# Fitting a helical minibinder to a YozE SAM-like domain

How can a binder bury an oily surface that is interspersed with charges? The site considered here, on a YozE SAM-like domain-containing protein from Bacillota, posed that problem. Its helices presented aromatic and aliphatic side chains beside acidic and basic ones, which are costly to cut off from water. Everything said here about structure and binding was computed, not measured.

Target sequence: MKFKQWLQIGIGKRDLRFDEFYEFAMADVTYPWKKSFDKQVAHLMIHGCEKEYLEILRDAYFEYLTVWL

The starting design, a 94-residue minibinder with four helices: DEEEEEEIKKIREKLKKFKKGMGDVDEEIEEIKKAGAQPDEDPEEIAKKIAKTLVKKLMIFLEKLMKKFEKEGNKRLEKIIKKIKKRAKEELND

Predicted structure:
């Protein structure tokens, strides 16, 4: 399962910050869902997104890495 | 596989505590700047360094956790952590 899908299916079931991030990223038609973690971090930094979203992305992606073994 | 799901939940709980102890992203950004990032470096290259540093910290945590379970004789948890480390290492090599 890919990161985008993992976020979508988990709406309402885990950390609510992840749901907020998902909605934020879905509203951005340029969000690089299919690219690696470092490129998603770069996207947020280049577009001047708040550090809160970087922290949410870090936490969500690290949890995602533990789900699919 | 019910046992595997229970073991994954245990690892997820420990990861939650690790995230809580990692601190703010600002602290990691400042560490990267101190470690030799140039003031006028390309923002995309800075973001790569930040992302790699975050994943490296996760790798260090997973290594410590794997060694803990090895000492406790819990080979099932040790093997699960090895799989997670492999996935995390792939993020370093994009």
């Amino acid at each position: 399962m890919k990161f985008k899908q993992w976020l979508q299916i988990g709406i309402g079931k885990r950390d609510l910050r992840f749901d907020e991030f998902y909605e934020f990223a879905m509203a951005d038609v340029t969000y690089p869902w299919k690219k690696s973690f470092d490129k998603q971090v770069a996207h947020l930094m280049i577009h001047g997104c708040e550090k809160e979203y970087l922290e949410i992305l870090r936490d969500a992606y690290f949890e995602y890495l533990t789900v699919w073994l | 596989d019910e046992e595997e799901e229970e073991e994954i939940k245990k690892i997820r709980e420990k990861l939650k505590k690790f995230k809580k102890g990692m601190g703010d992203v600002d602290e990691e950004i400042e560490e990267i700047k101190k470690a030799g990032a140039q003031p006028d470096e390309d923002p995309e290259e800075i973001a790569k360094k930040i992302a790699k540093t975050l994943v490296k910290k996760l790798m260090i945590f997973l290594e410590k956790l794997m060694k803990k379970f090895e000492k406790e004789g819990n080979k099932r948890l040790e093997k699960i952590i090895k799989k997670i480390k492999k996935r995390a290492k792939e993020e370093l090599n994009d």

A script chose the substitutions, and each round was built on the running best and compared with it. Target residues are labelled as such, and all others belong to the binder.

## Round 1: K19H, A47E and I50L

In helix 1, K19 hydrogen-bonded to the backbone of target D59 and formed a salt bridge with target E63. In helix 3, A47 lay against target V41, A42 and M45, and I50 against target M45. Per the model, these substitutions probably impaired recognition severely, so the starting design stayed. No reliable bound arrangement emerged, leaving the cause unresolved.

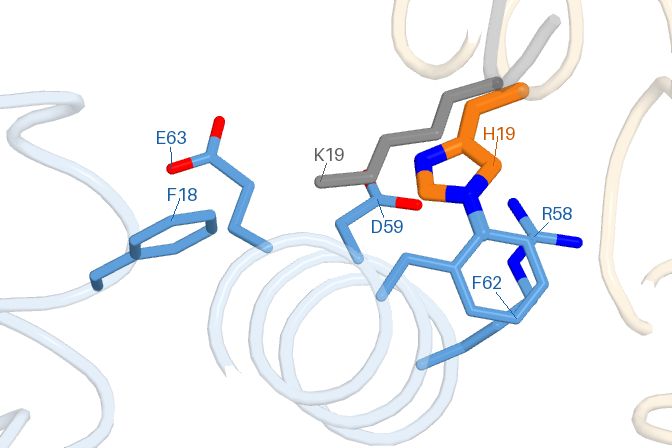
K19H near target D59, F62 and E63, with the old side chain in gray, the new one in orange and target residues in blue. Only one of the repeated predictions is pictured each time, with dashes for its possible hydrogen bonds; only those that persist from model to model count as bonds in the text.

## Round 2: L54W

L54, in helix 3, rested on target F37 and R58. Of the two designs, the variant was predicted to bind better, and it became the running best. Tryptophan kept both contacts and reached target F62, while F18 replaced M22 against that ring. The broad indole probably filled the space between the target's phenylalanines more completely.

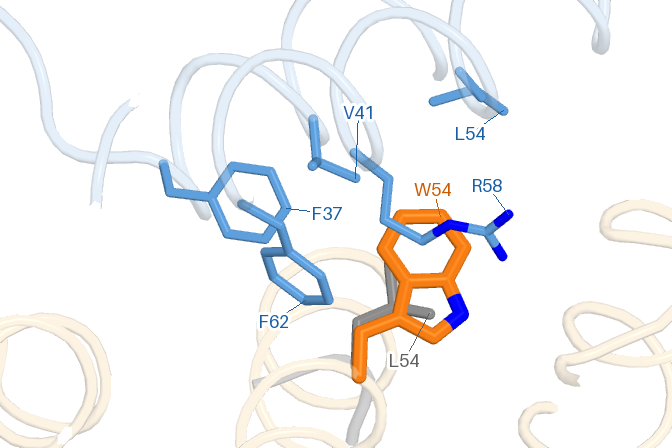
L54W with target F37, R58 and F62.

## Round 3: A88L

A88, in helix 4, only grazed target L65. The modelled interface after A88L was plausibly less stable, and alanine stayed. Leucine did pack against target L65, but R87 lost its hydrogen bond to the backbone of target Y64. The added bulk may have displaced its neighbor.

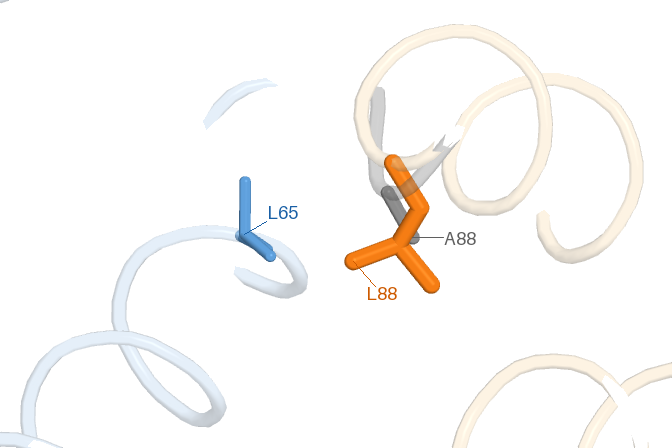
A88L beside target L65.

## Round 4: K48E

K48, in helix 3, made only glancing contact with target D38. The predicted effect of K48E was that binding got neither stronger nor weaker, and it was not kept. Glutamate sat near the like charge of target D38, but a similar repulsion involving D94 disappeared, perhaps balancing the cost.

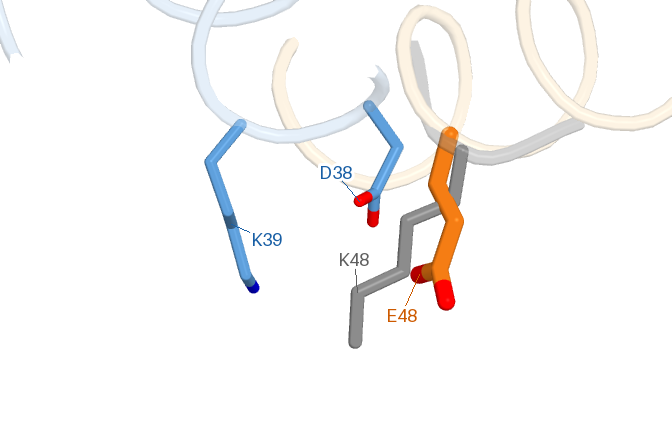
K48E with target D38 and K39.

## Round 5: L58F

L58, in helix 3, leaned on target F62. The L58F variant was expected to bind on par with the running best, so leucine remained. Phenylalanine also touched target L65, suggesting that there was room for a ring but little to gain from one.

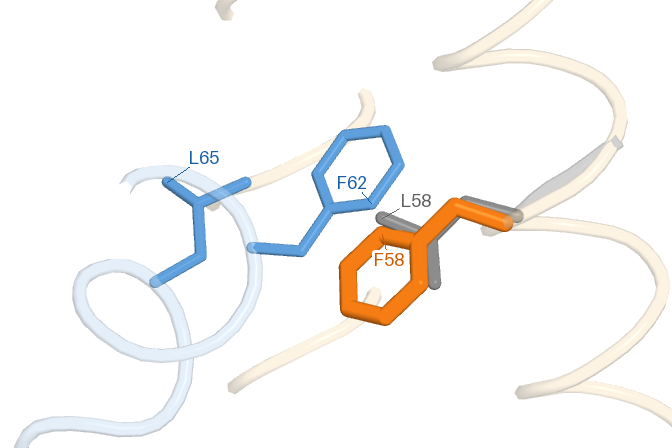
L58F with target F62 and L65.

## Round 6: K19Q, R87L and D94Q

K19 engaged target D59 and E63, R87 hydrogen-bonded to the backbone of target Y64, L65 and V67, and the terminal D94 sat near the like-charged target D38. With these substitutions, predicted binding came out stronger, and all three were carried forward.

Q19 gave up the salt bridge but kept the backbone hydrogen bond to target D59. L87 packed against target W68, and Q94 against target S36. Relief of repulsion and new nonpolar contact could both have helped, but this round could not apportion the credit.

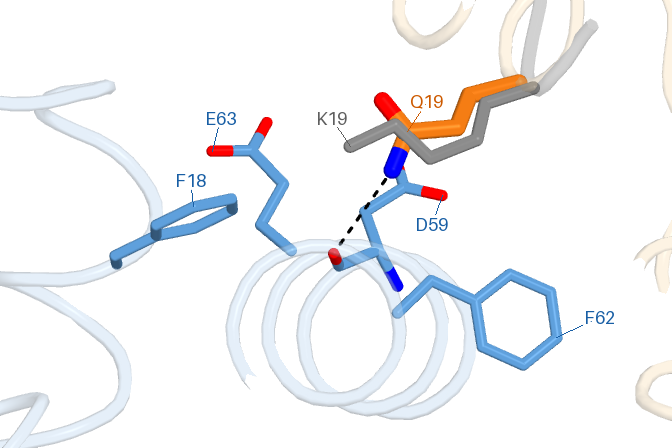
K19Q with target D59, F62 and E63.

## Round 7: Q19E, L87R and Q94S

Q19 touched target D59, L87 target W68, and Q94 target S36. According to the model, this trio probably left recognition intact, and the running best stood. E19 lost the hydrogen bond and faced the acidic target D59 and E63, while S94 hardly reached target S36. R87 recovered its backbone hydrogen bonds, possibly offsetting those costs.

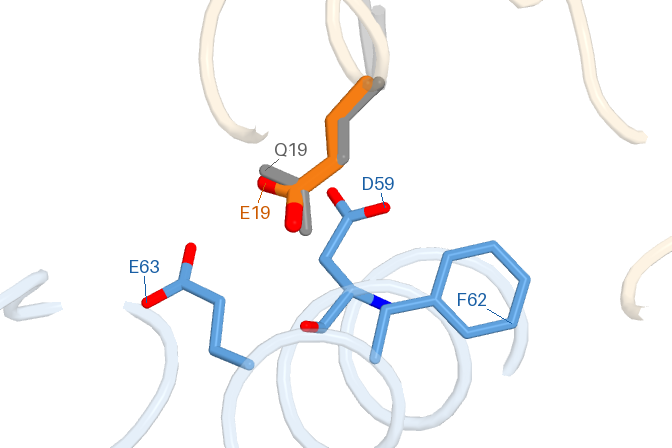
Q19E with target D59, F62 and E63.

## Round 8: Q19E

Here Q19, with its hydrogen bond to target D59, was replaced alone. Between this variant and the running best, the prediction favored the running best, which was retained. Glutamate again sat near target D59 and E63. It probably suffered from both repulsion and its inability to donate a hydrogen bond, supporting the idea that the other substitutions in round 7 had compensated.

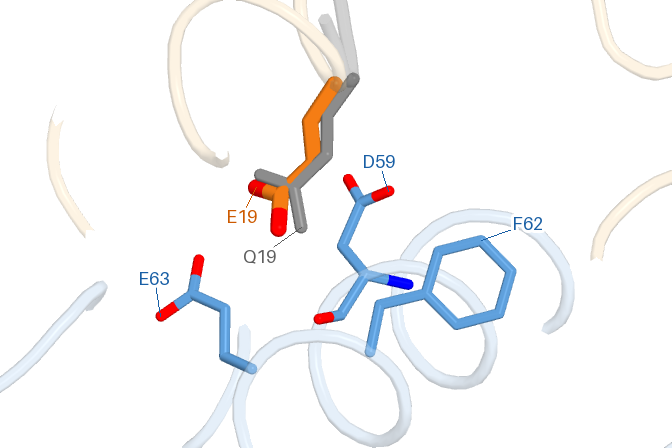
Q19E beside target D59 and E63.

## Round 9: F18Y and V55I

F18, in helix 1, contacted target F62, and V55, in helix 3, contacted target F37. The computed interface was plausibly less stable afterward, and the pair was dropped. I55 reached both target rings, but Y18 had no lasting contact, and M22 and W54 also left target F62. Tyrosine's hydroxyl may have suited this oily cluster poorly, though neither substitution was isolated.

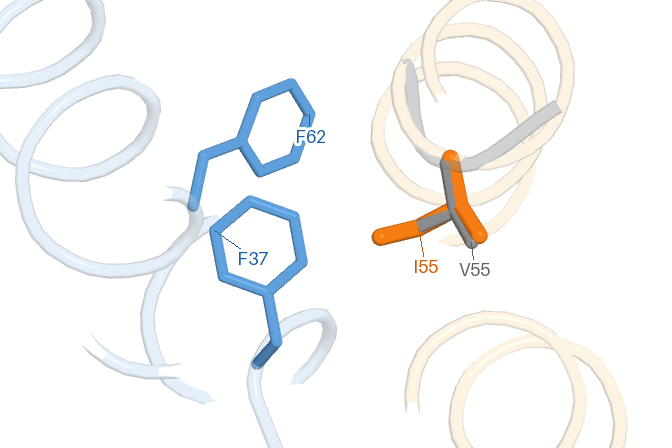
V55I with target F37 and F62.

## Round 10: A51Y

A51, in helix 3, sat against target F37 and D38. A51Y was predicted to weaken binding, so alanine was kept. Tyrosine touched the same residues, while V55 lost target F37 and I84 lost target L65 and T66. The large ring probably propped the surfaces apart.

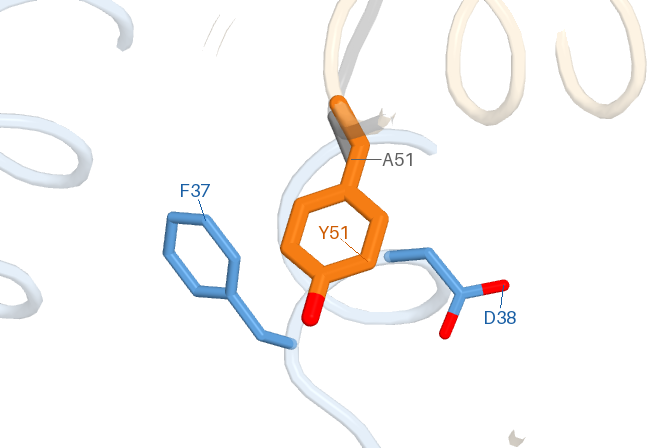
A51Y with target F37 and D38.

## Round 11: K9R and V55I

K9, in helix 1, had no persistent target contact, and V55 rested on target F37. The variant was predicted to bind more strongly and became the running best. R9 still made no regular contact, and I55 stayed on target F37. Isoleucine might have fitted more snugly or favored the helix, but the contacts did not explain the gain or assign it to either substitution.

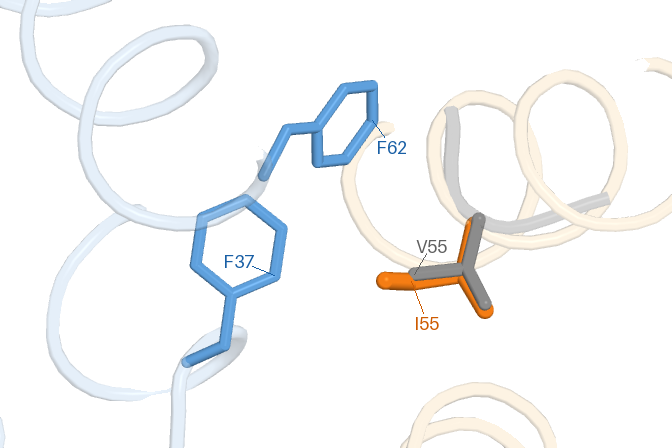
V55I near target F37 and F62.

## Round 12: I50M and A88V

I50 lay on target M45, while A88 just brushed target L65. With both replaced, modelled binding came out about equal, and neither substitution was adopted. M50 only skimmed target V41 and M45, whereas V88 settled against target L65. A loss and a gain may have cancelled.

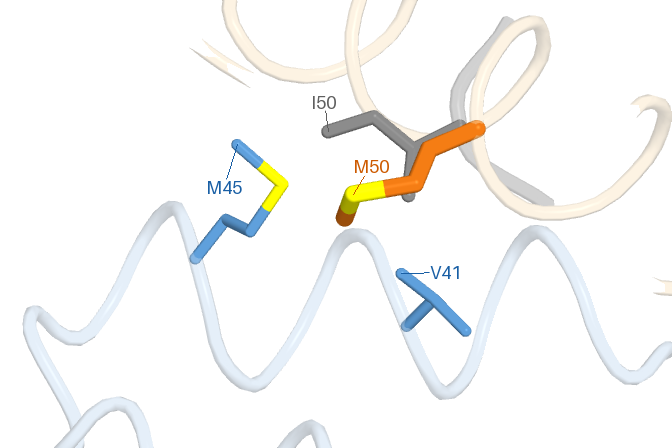
I50M with target V41 and M45.

## Round 13: A47E

A47 nestled against target V41 and A42. Per the model, A47E probably impaired recognition, and it was discarded. Glutamate touched target A42 and M45 but not V41, and I46 lost its contact with target M45. A long, charged side chain seemed a poor match for this close, nonpolar spot.

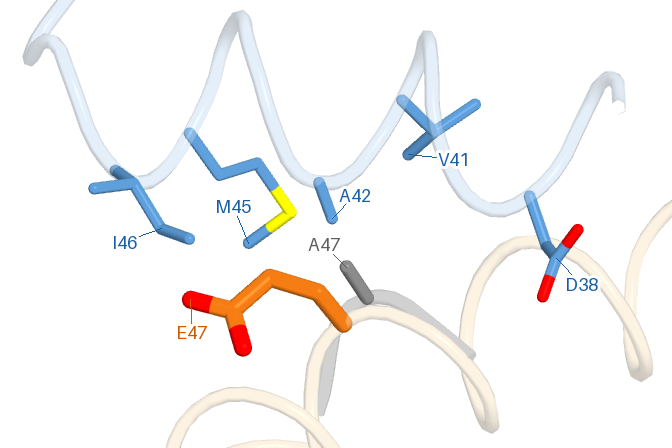
A47E with target V41, A42 and M45.

## Round 14: Q19M and E91Q

Q19 hydrogen-bonded to the backbone of target D59, and E91, in helix 4, to target Y61. Of the two designs, the running best was by far the better predicted binder, and it stayed. M19 packed against target D59 and F62, and Q91 against target Y61, but both hydrogen bonds vanished. F18 and M22 also came off target F62. Packing apparently could not replace the polar anchors, although their separate contributions were unknown.

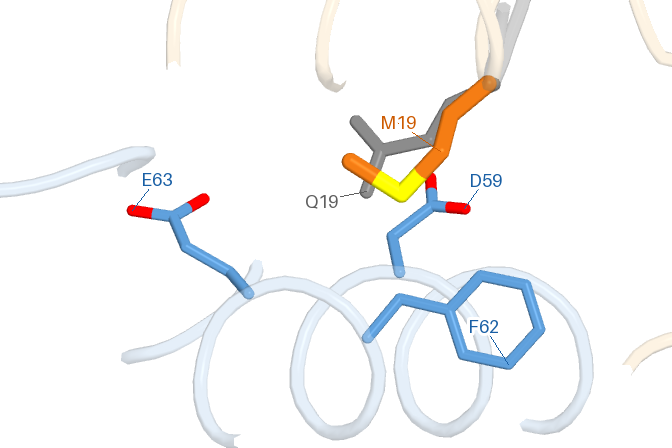
Q19M with target D59, F62 and E63.

## Round 15: E30D, P43A and I50A

E30, in helix 2, had no regular target contact. In helix 3, P43 grazed target I46 and I50 covered target M45. The modelled interface after these substitutions was plausibly much less stable, and none was kept. D30 remained uninvolved, A43 met target I46, and A50 lost touch with the target. Uncovering target M45 may have hurt, as may altering the binder's own fold.

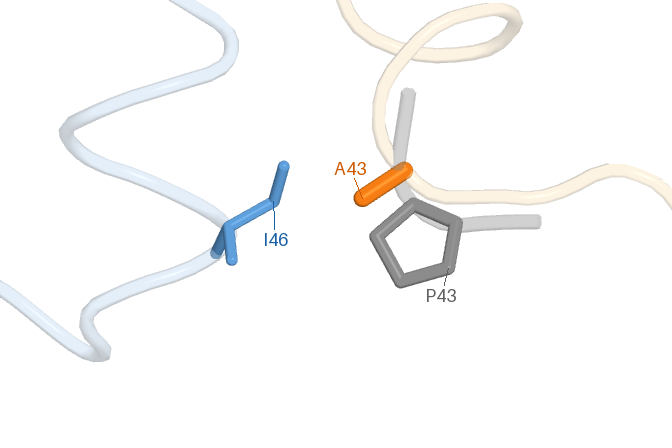
P43A beside target I46.

## Round 16: Q19K

This substitution restored the starting lysine in place of Q19, the partner of target D59. Its predicted effect was that binding got weaker, so glutamine stayed. Lysine regained its salt bridge with target E63 and touched target D59 and F62, but this time made no backbone hydrogen bond. That bond seemed to matter more than pairing charges.

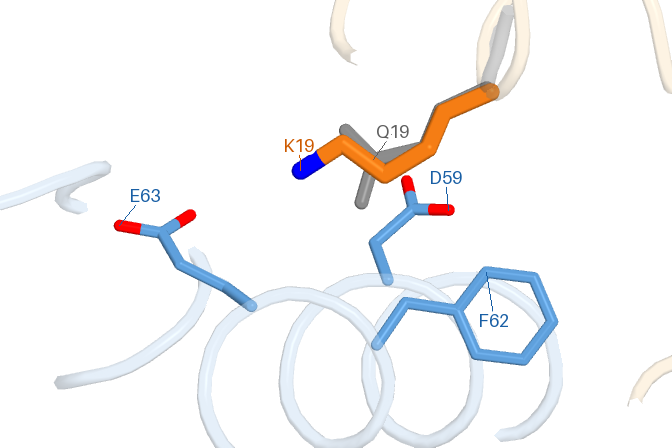
Q19K with target D59, F62 and E63.

## Round 17: I50A and I84V

I50 contacted target M45, and I84, in helix 4, spanned target L65, T66 and L69. The variant was expected to bind more weakly and was set aside. A50 again fell short of the target, while V84 touched target T66 and W68 but lost both leucines. Either shortening could have loosened the hydrophobic packing.

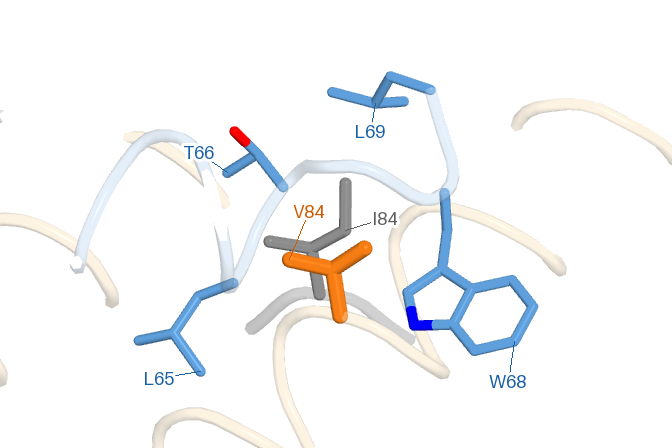
I84V with target L65, T66, W68 and L69.

## Round 18: A47K

Lysine replaced A47, whose methyl group met target V41 and A42. Predicted binding came out far weaker, and alanine remained. K47 stretched across target A42, M45 and I46, and the binder's I46 again lost target M45. Since both charges had fared poorly here, size or the burial of charge was a likelier problem than its sign.

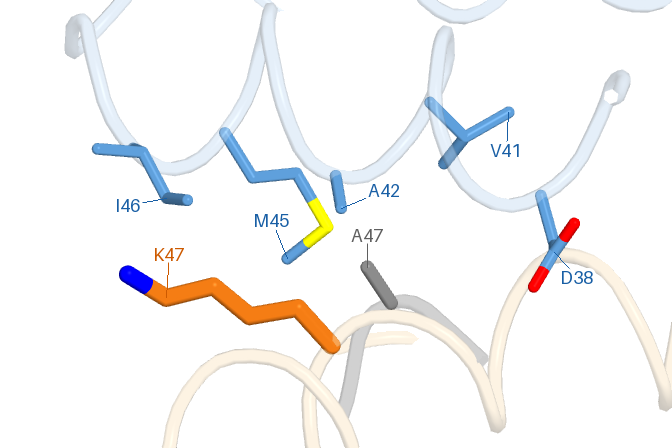
A47K with target A42, M45 and I46.

## Round 19: F18Y, P43A and I60K

F18 rested on target F62, P43 scarcely met target I46, and I60, in helix 3, had no stable target contact. In the model, these substitutions probably impaired recognition greatly, and they were not adopted. Y18 again lost target F62, A43 remained marginal, and K60 formed no lasting contact. The hydroxyl was again a suspect, but lysine might also have disturbed the binder's own packing.

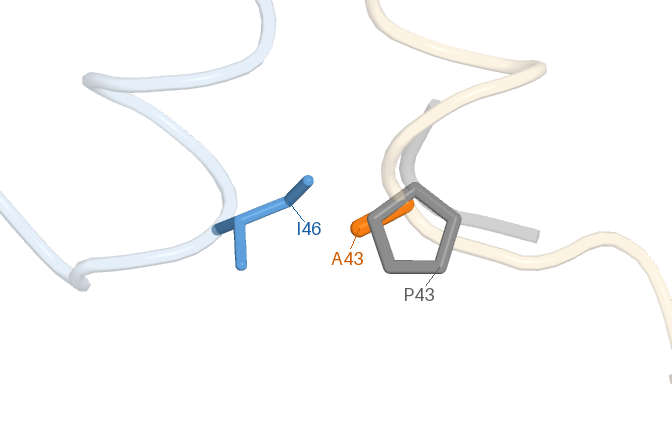
P43A near target I46.

## What this target wants from a binder

The overall best came from round 11 and carried K9R, K19Q, L54W, V55I, R87L and D94Q. It was predicted to bind far better than the start, with a confidently modelled interface.

Final sequence: DEEEEEEIRKIREKLKKFQKGMGDVDEEIEEIKKAGAQPDEDPEEIAKKIAKTWIKKLMIFLEKLMKKFEKEGNKRLEKIIKKIKKLAKEELNQ

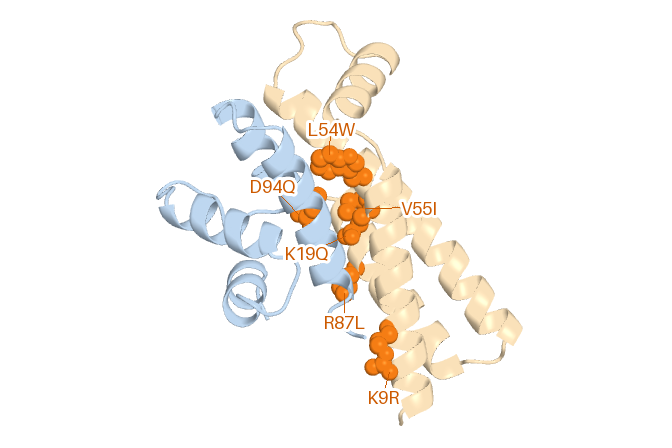
The final complex, with the target in pale blue, the binder in pale orange and side chains that differ from the start as orange spheres.

The predictions favored a hydrophobic center on target F37 and F62, with tryptophan at binder position 54, supported by F18, M22, I55 and either leucine or phenylalanine at 58. Beside it, they favored alanine at 47 and 51 and, less certainly, a sizeable nonpolar residue at 50 to cover target M45. I8, I11, I80, I84 and L87 enclosed the target's C-terminal end, though arginine also appeared workable at 87.

Among polar contacts, the predictions preferred neutral glutamine at 19, hydrogen-bonded to the backbone of target D59. The best design also paired E91 with target Y61, and D24 and D26 with target K51, although their individual value was not established.

The predictions argued against either charge at 19 or 47, tyrosine at 51 and leucine at 88. Tyrosine at 18 and alanine at 50 also looked unfavorable, but were only tried in combinations. Overall, the models rewarded added bulk where there seemed to be space to fill, and small side chains where the helices already met closely.